User: How can a nanobody grip a surface where acidic side chains, which favor water, lie among greasy ones? The target is a bacterial polymerase nucleotidyl transferase domain-containing protein.

Target: MSSETRRDEVLAILQQFKDRRGERYGITRIGLFGSVARGDSGPDSDIDVVYETDAPNLFRASHMRQELEEWMGCHVDVIRLRARMNPRLKARIQNEARYVT

Starting nanobody: EVQLVESGGGLVQPGGSLRLSCTASGMIFDDKMMGWYRQAPGNQRELAATINGLGITFYADSVKGRFTISRDKNTVYLQMNSLKPEDTAVYYCHLREILRGGSQAQYWGQGTQVTVSS

Predicted complex (target, then binder):
């Protein structure tokens, strides 16, 4: 109940982030996974974000994570979706991720 | 020290309106995520509305179209229109932020009672 509202809040913020910062970070897709995406979260839960970009850059990724934390008001883990990555994590993302448009 | 002080609660008839205010002190908060949660007796505290430092708002489905969140410097407001008995709850102001070093902080007000009854 309240955890679904938390998920919807986070997705709304993430949608606005993509709309206003997508070009800056080269975002082609961005989504939410983890406990907030599953509805297992409270107001203090960490937020797990997955994204794809046409311009990967480590400094830009770090900046994006910081800005997302400012927008969300809580800790955000940011993962770039890659063809070669930890297979358990990739499977979890594939099963759980909720992408914005 | 960060303190959040709510005001504006009260008793109102169905269909009526109230405007809640929450004033934050102890920091510059115009760039922080703020919001209103509510808790009816016997229920979990639930989100009603949020607004971030960019003015992006979110509303729970149960209040969408009837409640409006806004902010002005130190104060966040919740305009509640077309109130229903099911809106009866204690309303809590909420602020959250990321601190330097990556820690996160969450602050709550004391709550203000809203009662919608004939």
């Amino acid at each position: 109940m309240s955890s679904e509202t938390r998920r919807d809040e986070v997705l709304a913020i993430l949608q606005q982030f993509k709309d206003r910062r997508g070009e800056r970070y080269g975002i082609t897709r961005i989504g939410l996974f983890g406990s907030v995406a599953r509805g297992d979260s409270g107001p203090d839960s960490d937020i797990d974000v997955v994204y794809e970009t046409d311009a990967p850059n480590l400094f830009r990724a770090s900046h994006m994570r910081q800005e997302l934390e400012e927008w969300m008001g809580c800790h955000v883990d940011v993962i770039r979706l890659r063809a070669r990555m930890n297979p358990r994590l990739k499977a979890r993302i594939q099963n759980e991720a909720r992408y914005v448009t | 020290e960060v303190q959040l002080v709510e005001s504006g609660g009260g008793l109102v008839q169905p269909g009526g309106s109230l405007r809640l205010s929450c004033t934050a002190s102890g920091m510059i908060f115009d760039d922080k995520m703020m919001g209103w949660y509510r808790q009816a007796p016997g229920n979990q505290r639930e989100l009603a509305a949020t607004i971030n430092g960019l003015g992006i708002t979110f509303y729970a489905d149960s209040v969408k179209g009837r409640f409006t969140i806004s902010r002005d410097k130190n104060t966040v407001y919740l305009q509640m229109n077309s109130l229903k008995p099911e809106d009866t709850a204690v309303y809590y102001c909420h602020l959250r932020e990321i601190l330097r070093g990556g820690s996160q902080a969450q602050y709550w007000g004391q709550g203000t009672q809203v009662t919608v009854s004939s």

Reply: It has to cover nonpolar surface while finding partners for the polar groups it buries. The structures here are models, so every effect on binding is a prediction. Numbering runs sequentially along each chain.

User: What does F58K do in the binder's CDR2?

Reply: It is expected to hurt. Phe58 rests against the target's Thr5, Asp8, Glu9 and Ala12, while the mutant has no reliable placement. Despite the nearby acids, a flexible charged chain seems a poor replacement for the ring.

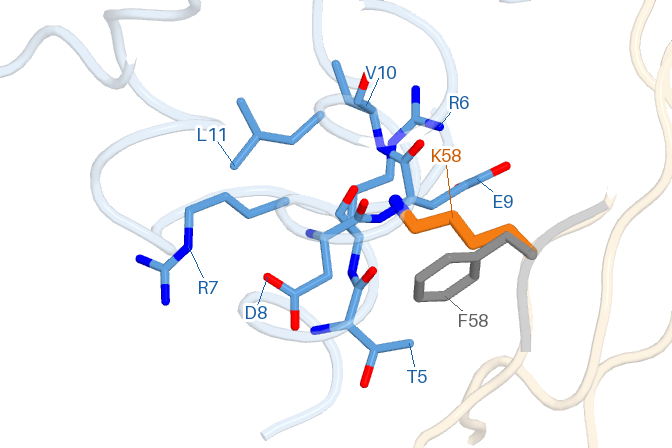
F58K overlaid on the earlier pose near target Thr5, Asp8 and Glu9, with the old side chain gray, the new one orange and target residues blue. Dashes in these pictures mark polar contacts in a single prediction; the discussion ignores those that don't recur across predictions.

User: And F58L?

Reply: This is predicted to weaken binding too. Leucine keeps the greasiness, yet the pose is uncertain, suggesting that this target helix prefers a broad, flat side chain.

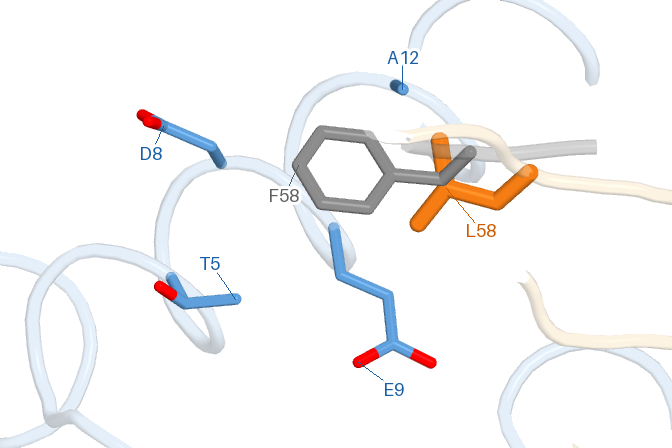
F58L beside target Thr5, Asp8, Glu9 and Ala12.

User: What about I98T in CDR3?

Reply: Binding is predicted to weaken. Ile98 lies against the target's Glu69, Gly73 and Cys74. Threonine brings a hydroxyl that may lack a partner there, though the mutant's pose is too uncertain to tell.

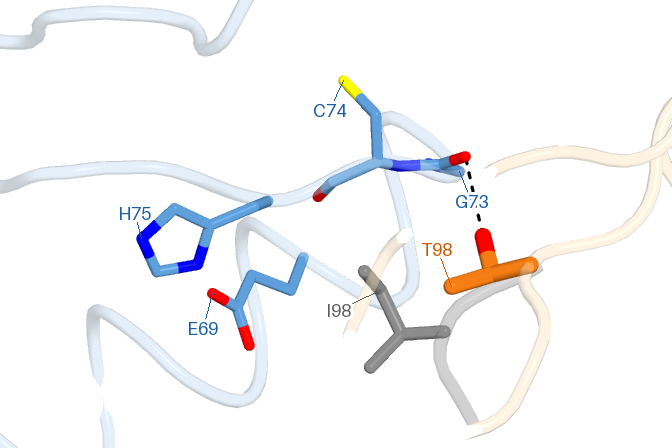
I98T beside target Glu69, Gly73, Cys74 and His75.

User: How does N52Y+F58N fare?

Reply: The pair is expected to hurt. Asn52, which grazes the target's Trp71, grows bulkier as the Phe58 ring disappears. No dependable pose emerges, and either substitution could be responsible.

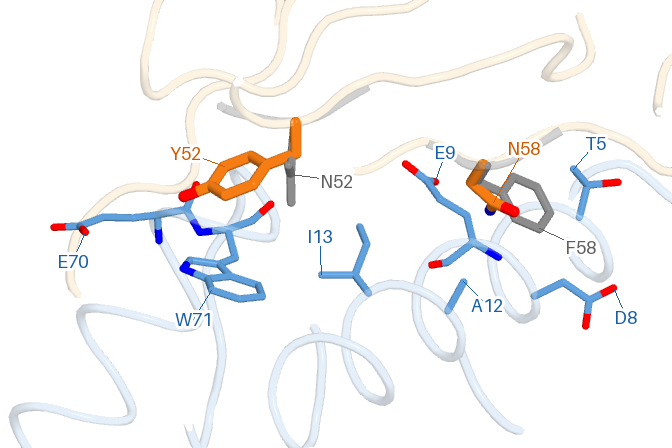
N52Y+F58N overlaid on the earlier pose near target Glu9, Ala12 and Trp71.

User: And I56P?

Reply: It is predicted to weaken binding. Ile56 nestles against the target's Gln16, Arg20 and Trp71. Proline may lose that packing or distort CDR2, but the mutant cannot be placed reliably.

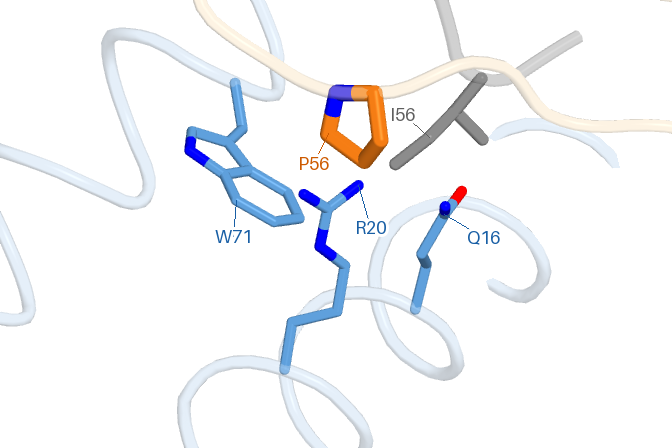
I56P beside target Gln16, Arg20 and Trp71.

User: What happens with Q106F in CDR3?

Reply: This is predicted to strengthen binding greatly, and the mutant becomes the template. Gln106 touches the target's Pro43 and Asp44, whereas Phe106 touches only Asp44. Elsewhere, binder Tyr37 meets Pro43, Glu46 meets target Ser2, and His94 hydrogen-bonds to Asp44, although Gln104 loses its bond to that residue's backbone. The gain may come from this resettling more than from the ring itself.

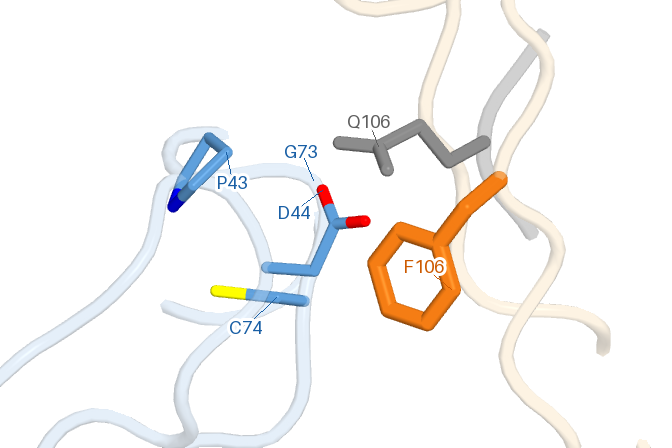
Q106F beside target Pro43 and Asp44.

User: What does I98T do on this template?

Reply: It is expected to hurt badly. Ile98 now covers the target's Glu69, Cys74 and His75, and threonine again leaves the pose in doubt, consistent with a preference for nonpolar contact.

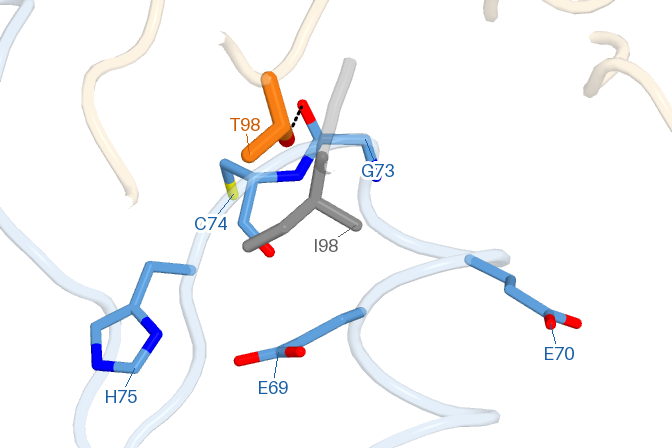
I98T beside target Glu69, Cys74 and His75.

User: And F58I?

Reply: Binding is predicted to weaken sharply. The ring's packing from target Thr5 to Ala12 gives way to no trustworthy arrangement. Like leucine, isoleucine apparently cannot stand in for an aromatic face.

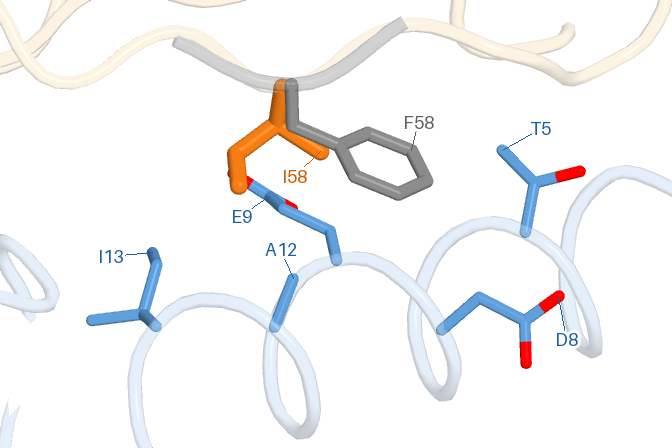
F58I overlaid on the earlier pose near target Thr5, Asp8, Glu9 and Ala12.

User: What about M33V+I98V?

Reply: Together they are expected to help, giving a new template. In CDR1, Met33 packs against the target's Met72, while Val33 only brushes the stretch from Glu70 to Gly73. Val98 keeps target Cys74 and His75 but leaves Glu69. Binder Gln104 regains its bond to the Asp44 backbone, while binder Tyr37, Glu46 and Thr50 lose packing. Neither substitution can be credited alone, but valine is close to threonine in size, so polarity is the likelier trouble with I98T.

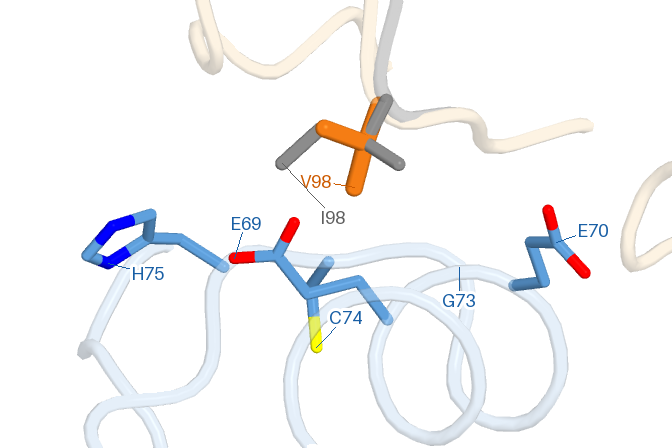
I98V beside target Glu69, Cys74 and His75.

User: How does R96K+G102Y do in CDR3?

Reply: It is predicted to weaken binding severely. Arg96 forms a salt bridge with the target's Glu9, hydrogen-bonds to the Met72 backbone and packs against Gly73, despite the like charge of target Arg6 nearby. Lysine may not span those partners, or tyrosine may crowd target His75, which Gly102 just skims. With no credible pose, the cause stays open.

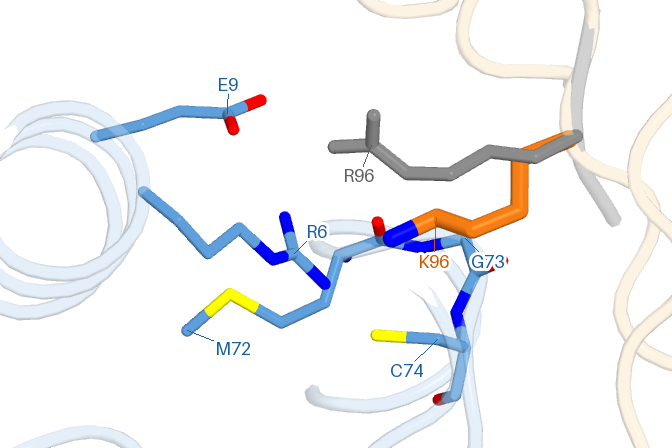
R96K overlaid on the earlier pose near target Arg6, Glu9, Met72 and Gly73.

User: And F106Q?

Reply: The reversion is expected to help, and it is carried forward. Phe106 now sits against the target's Pro43, and glutamine moves the contact to Asp44. Binder Thr50 recovers its packing on target Glu9, Glu97 gains a backbone-to-backbone hydrogen bond with target Gly73, and Gln104 bonds to target Asp46. The preference at 106 seems to depend on the surrounding residues, here the two new valines.

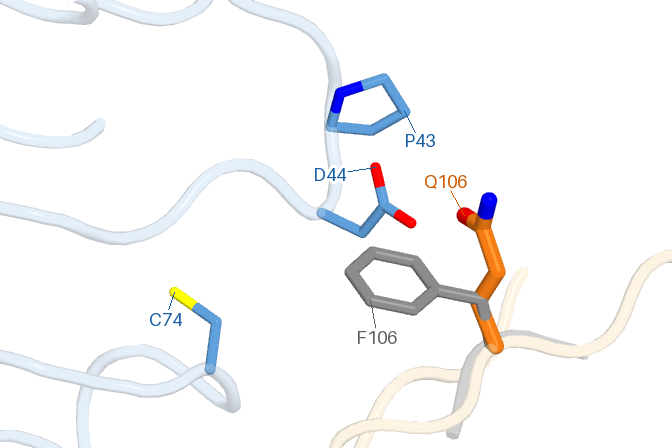
F106Q beside target Pro43 and Asp44.

User: What about V33T+T50V?

Reply: This pair is expected to hurt considerably. Val33 touches the target's Gly73, and Thr50 hydrogen-bonds to target Glu9. The mutant, whose placement is unreliable, adds a hydroxyl at a packing contact and removes one that serves an acid. Either could be costly.

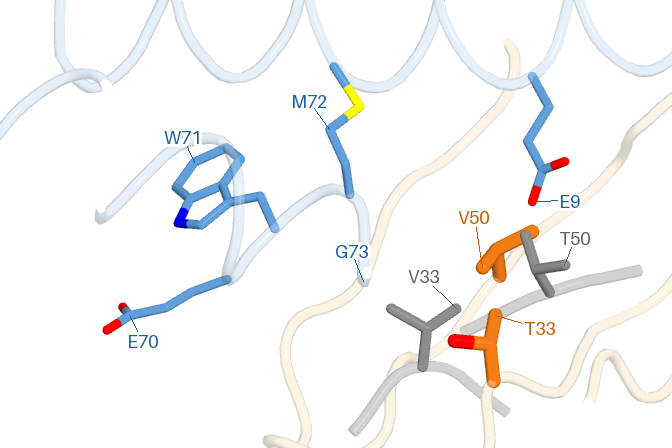
V33T+T50V beside target Glu9, Met72 and Gly73.

User: And L54V+E97L?

Reply: Binding is predicted to strengthen, and this becomes the template. Val54 packs against the target's Trp71 as leucine does, and Leu97 keeps the backbone bond to target Gly73. These unchanged contacts do not explain the gain, though shedding a negative charge near an acidic surface might contribute.

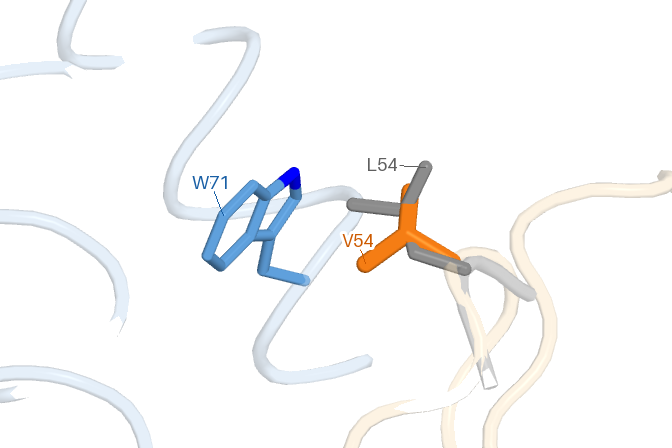
L54V beside target Trp71.

User: What does D31N+S103Y do?

Reply: It is expected to make little difference, so the template stays. Asn31 in CDR1 still touches the target's Glu70, without the like-charge pairing of Asp31. Serine and tyrosine at 103 both merely skim target His75. Relieving the repulsion brings no evident benefit in this pair.

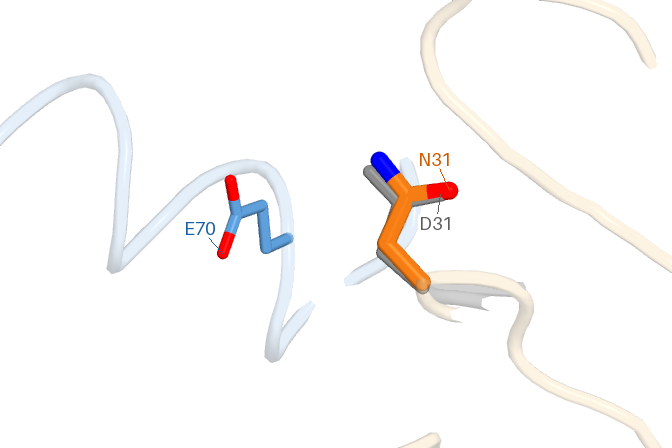
D31N beside target Glu70.

User: And I56V?

Reply: Predicted binding is about the same, and the template keeps Ile56. Valine holds on to the target's Gln16 and Trp71 and trades Arg20 for Ile13, while binder His94 loses touch with target Pro43. A smaller branched hydrocarbon appears adequate.

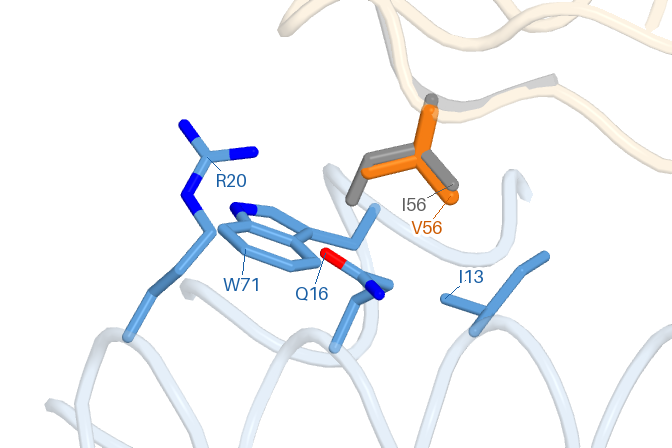
I56V beside target Ile13, Gln16, Arg20 and Trp71.

User: What about N52L+I56S?

Reply: It is predicted to weaken binding greatly. Leu52 touches the target's Ile13 but gives up the hydrogen bond from Asn52 to the Trp71 backbone. Ser56 bonds to target Gln16 and Arg20 but no longer packs against Trp71. Binder Tyr37 and His94 also leave target Pro43, and Gln106 loses a bond to target Asp44. The new contacts seem poor compensation, though the two substitutions cannot be separated.

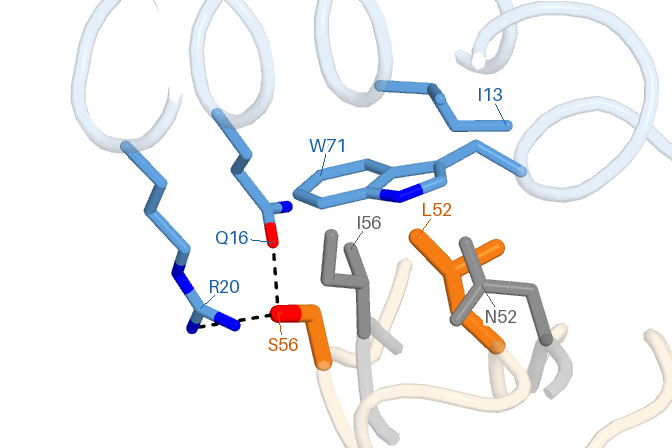
N52L+I56S beside target Ile13, Gln16, Arg20 and Trp71.

User: Which design is best overall?

Reply: The one carrying M33V+L54V+E97L+I98V. It has a confidently modeled interface and is predicted to bind far more strongly than the start.

Final nanobody: EVQLVESGGGLVQPGGSLRLSCTASGMIFDDKVMGWYRQAPGNQRELAATINGVGITFYADSVKGRFTISRDKNTVYLQMNSLKPEDTAVYYCHLRLVLRGGSQAQYWGQGTQVTVSS

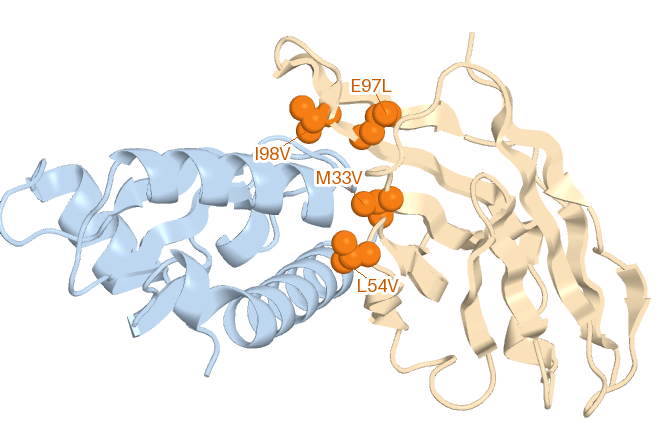
The final complex, with the target pale blue, the binder pale orange and side chains that differ from the start as orange spheres.

User: What does this target want from a binder?

Reply: The predictions favor an aromatic ring at binder position 58 against the helix from Thr5 to Ala12, and branched nonpolar side chains at 54 and 56 by Trp71 and at 98 by Cys74 and His75. Val33 and Leu97 are favored too, though only as members of pairs.

The best model also pairs up the target's polar groups: binder Arg96 and Thr50 with Glu9, Asn52 with the Trp71 backbone, and Gln104 and Gln106 with the loop around Asp44. Position 106 depends on context.

The predictions argue against nonaromatic replacements at 58, proline at 56 and threonine at 98 and, less certainly, against disturbing binder Thr50, Asn52 or Arg96.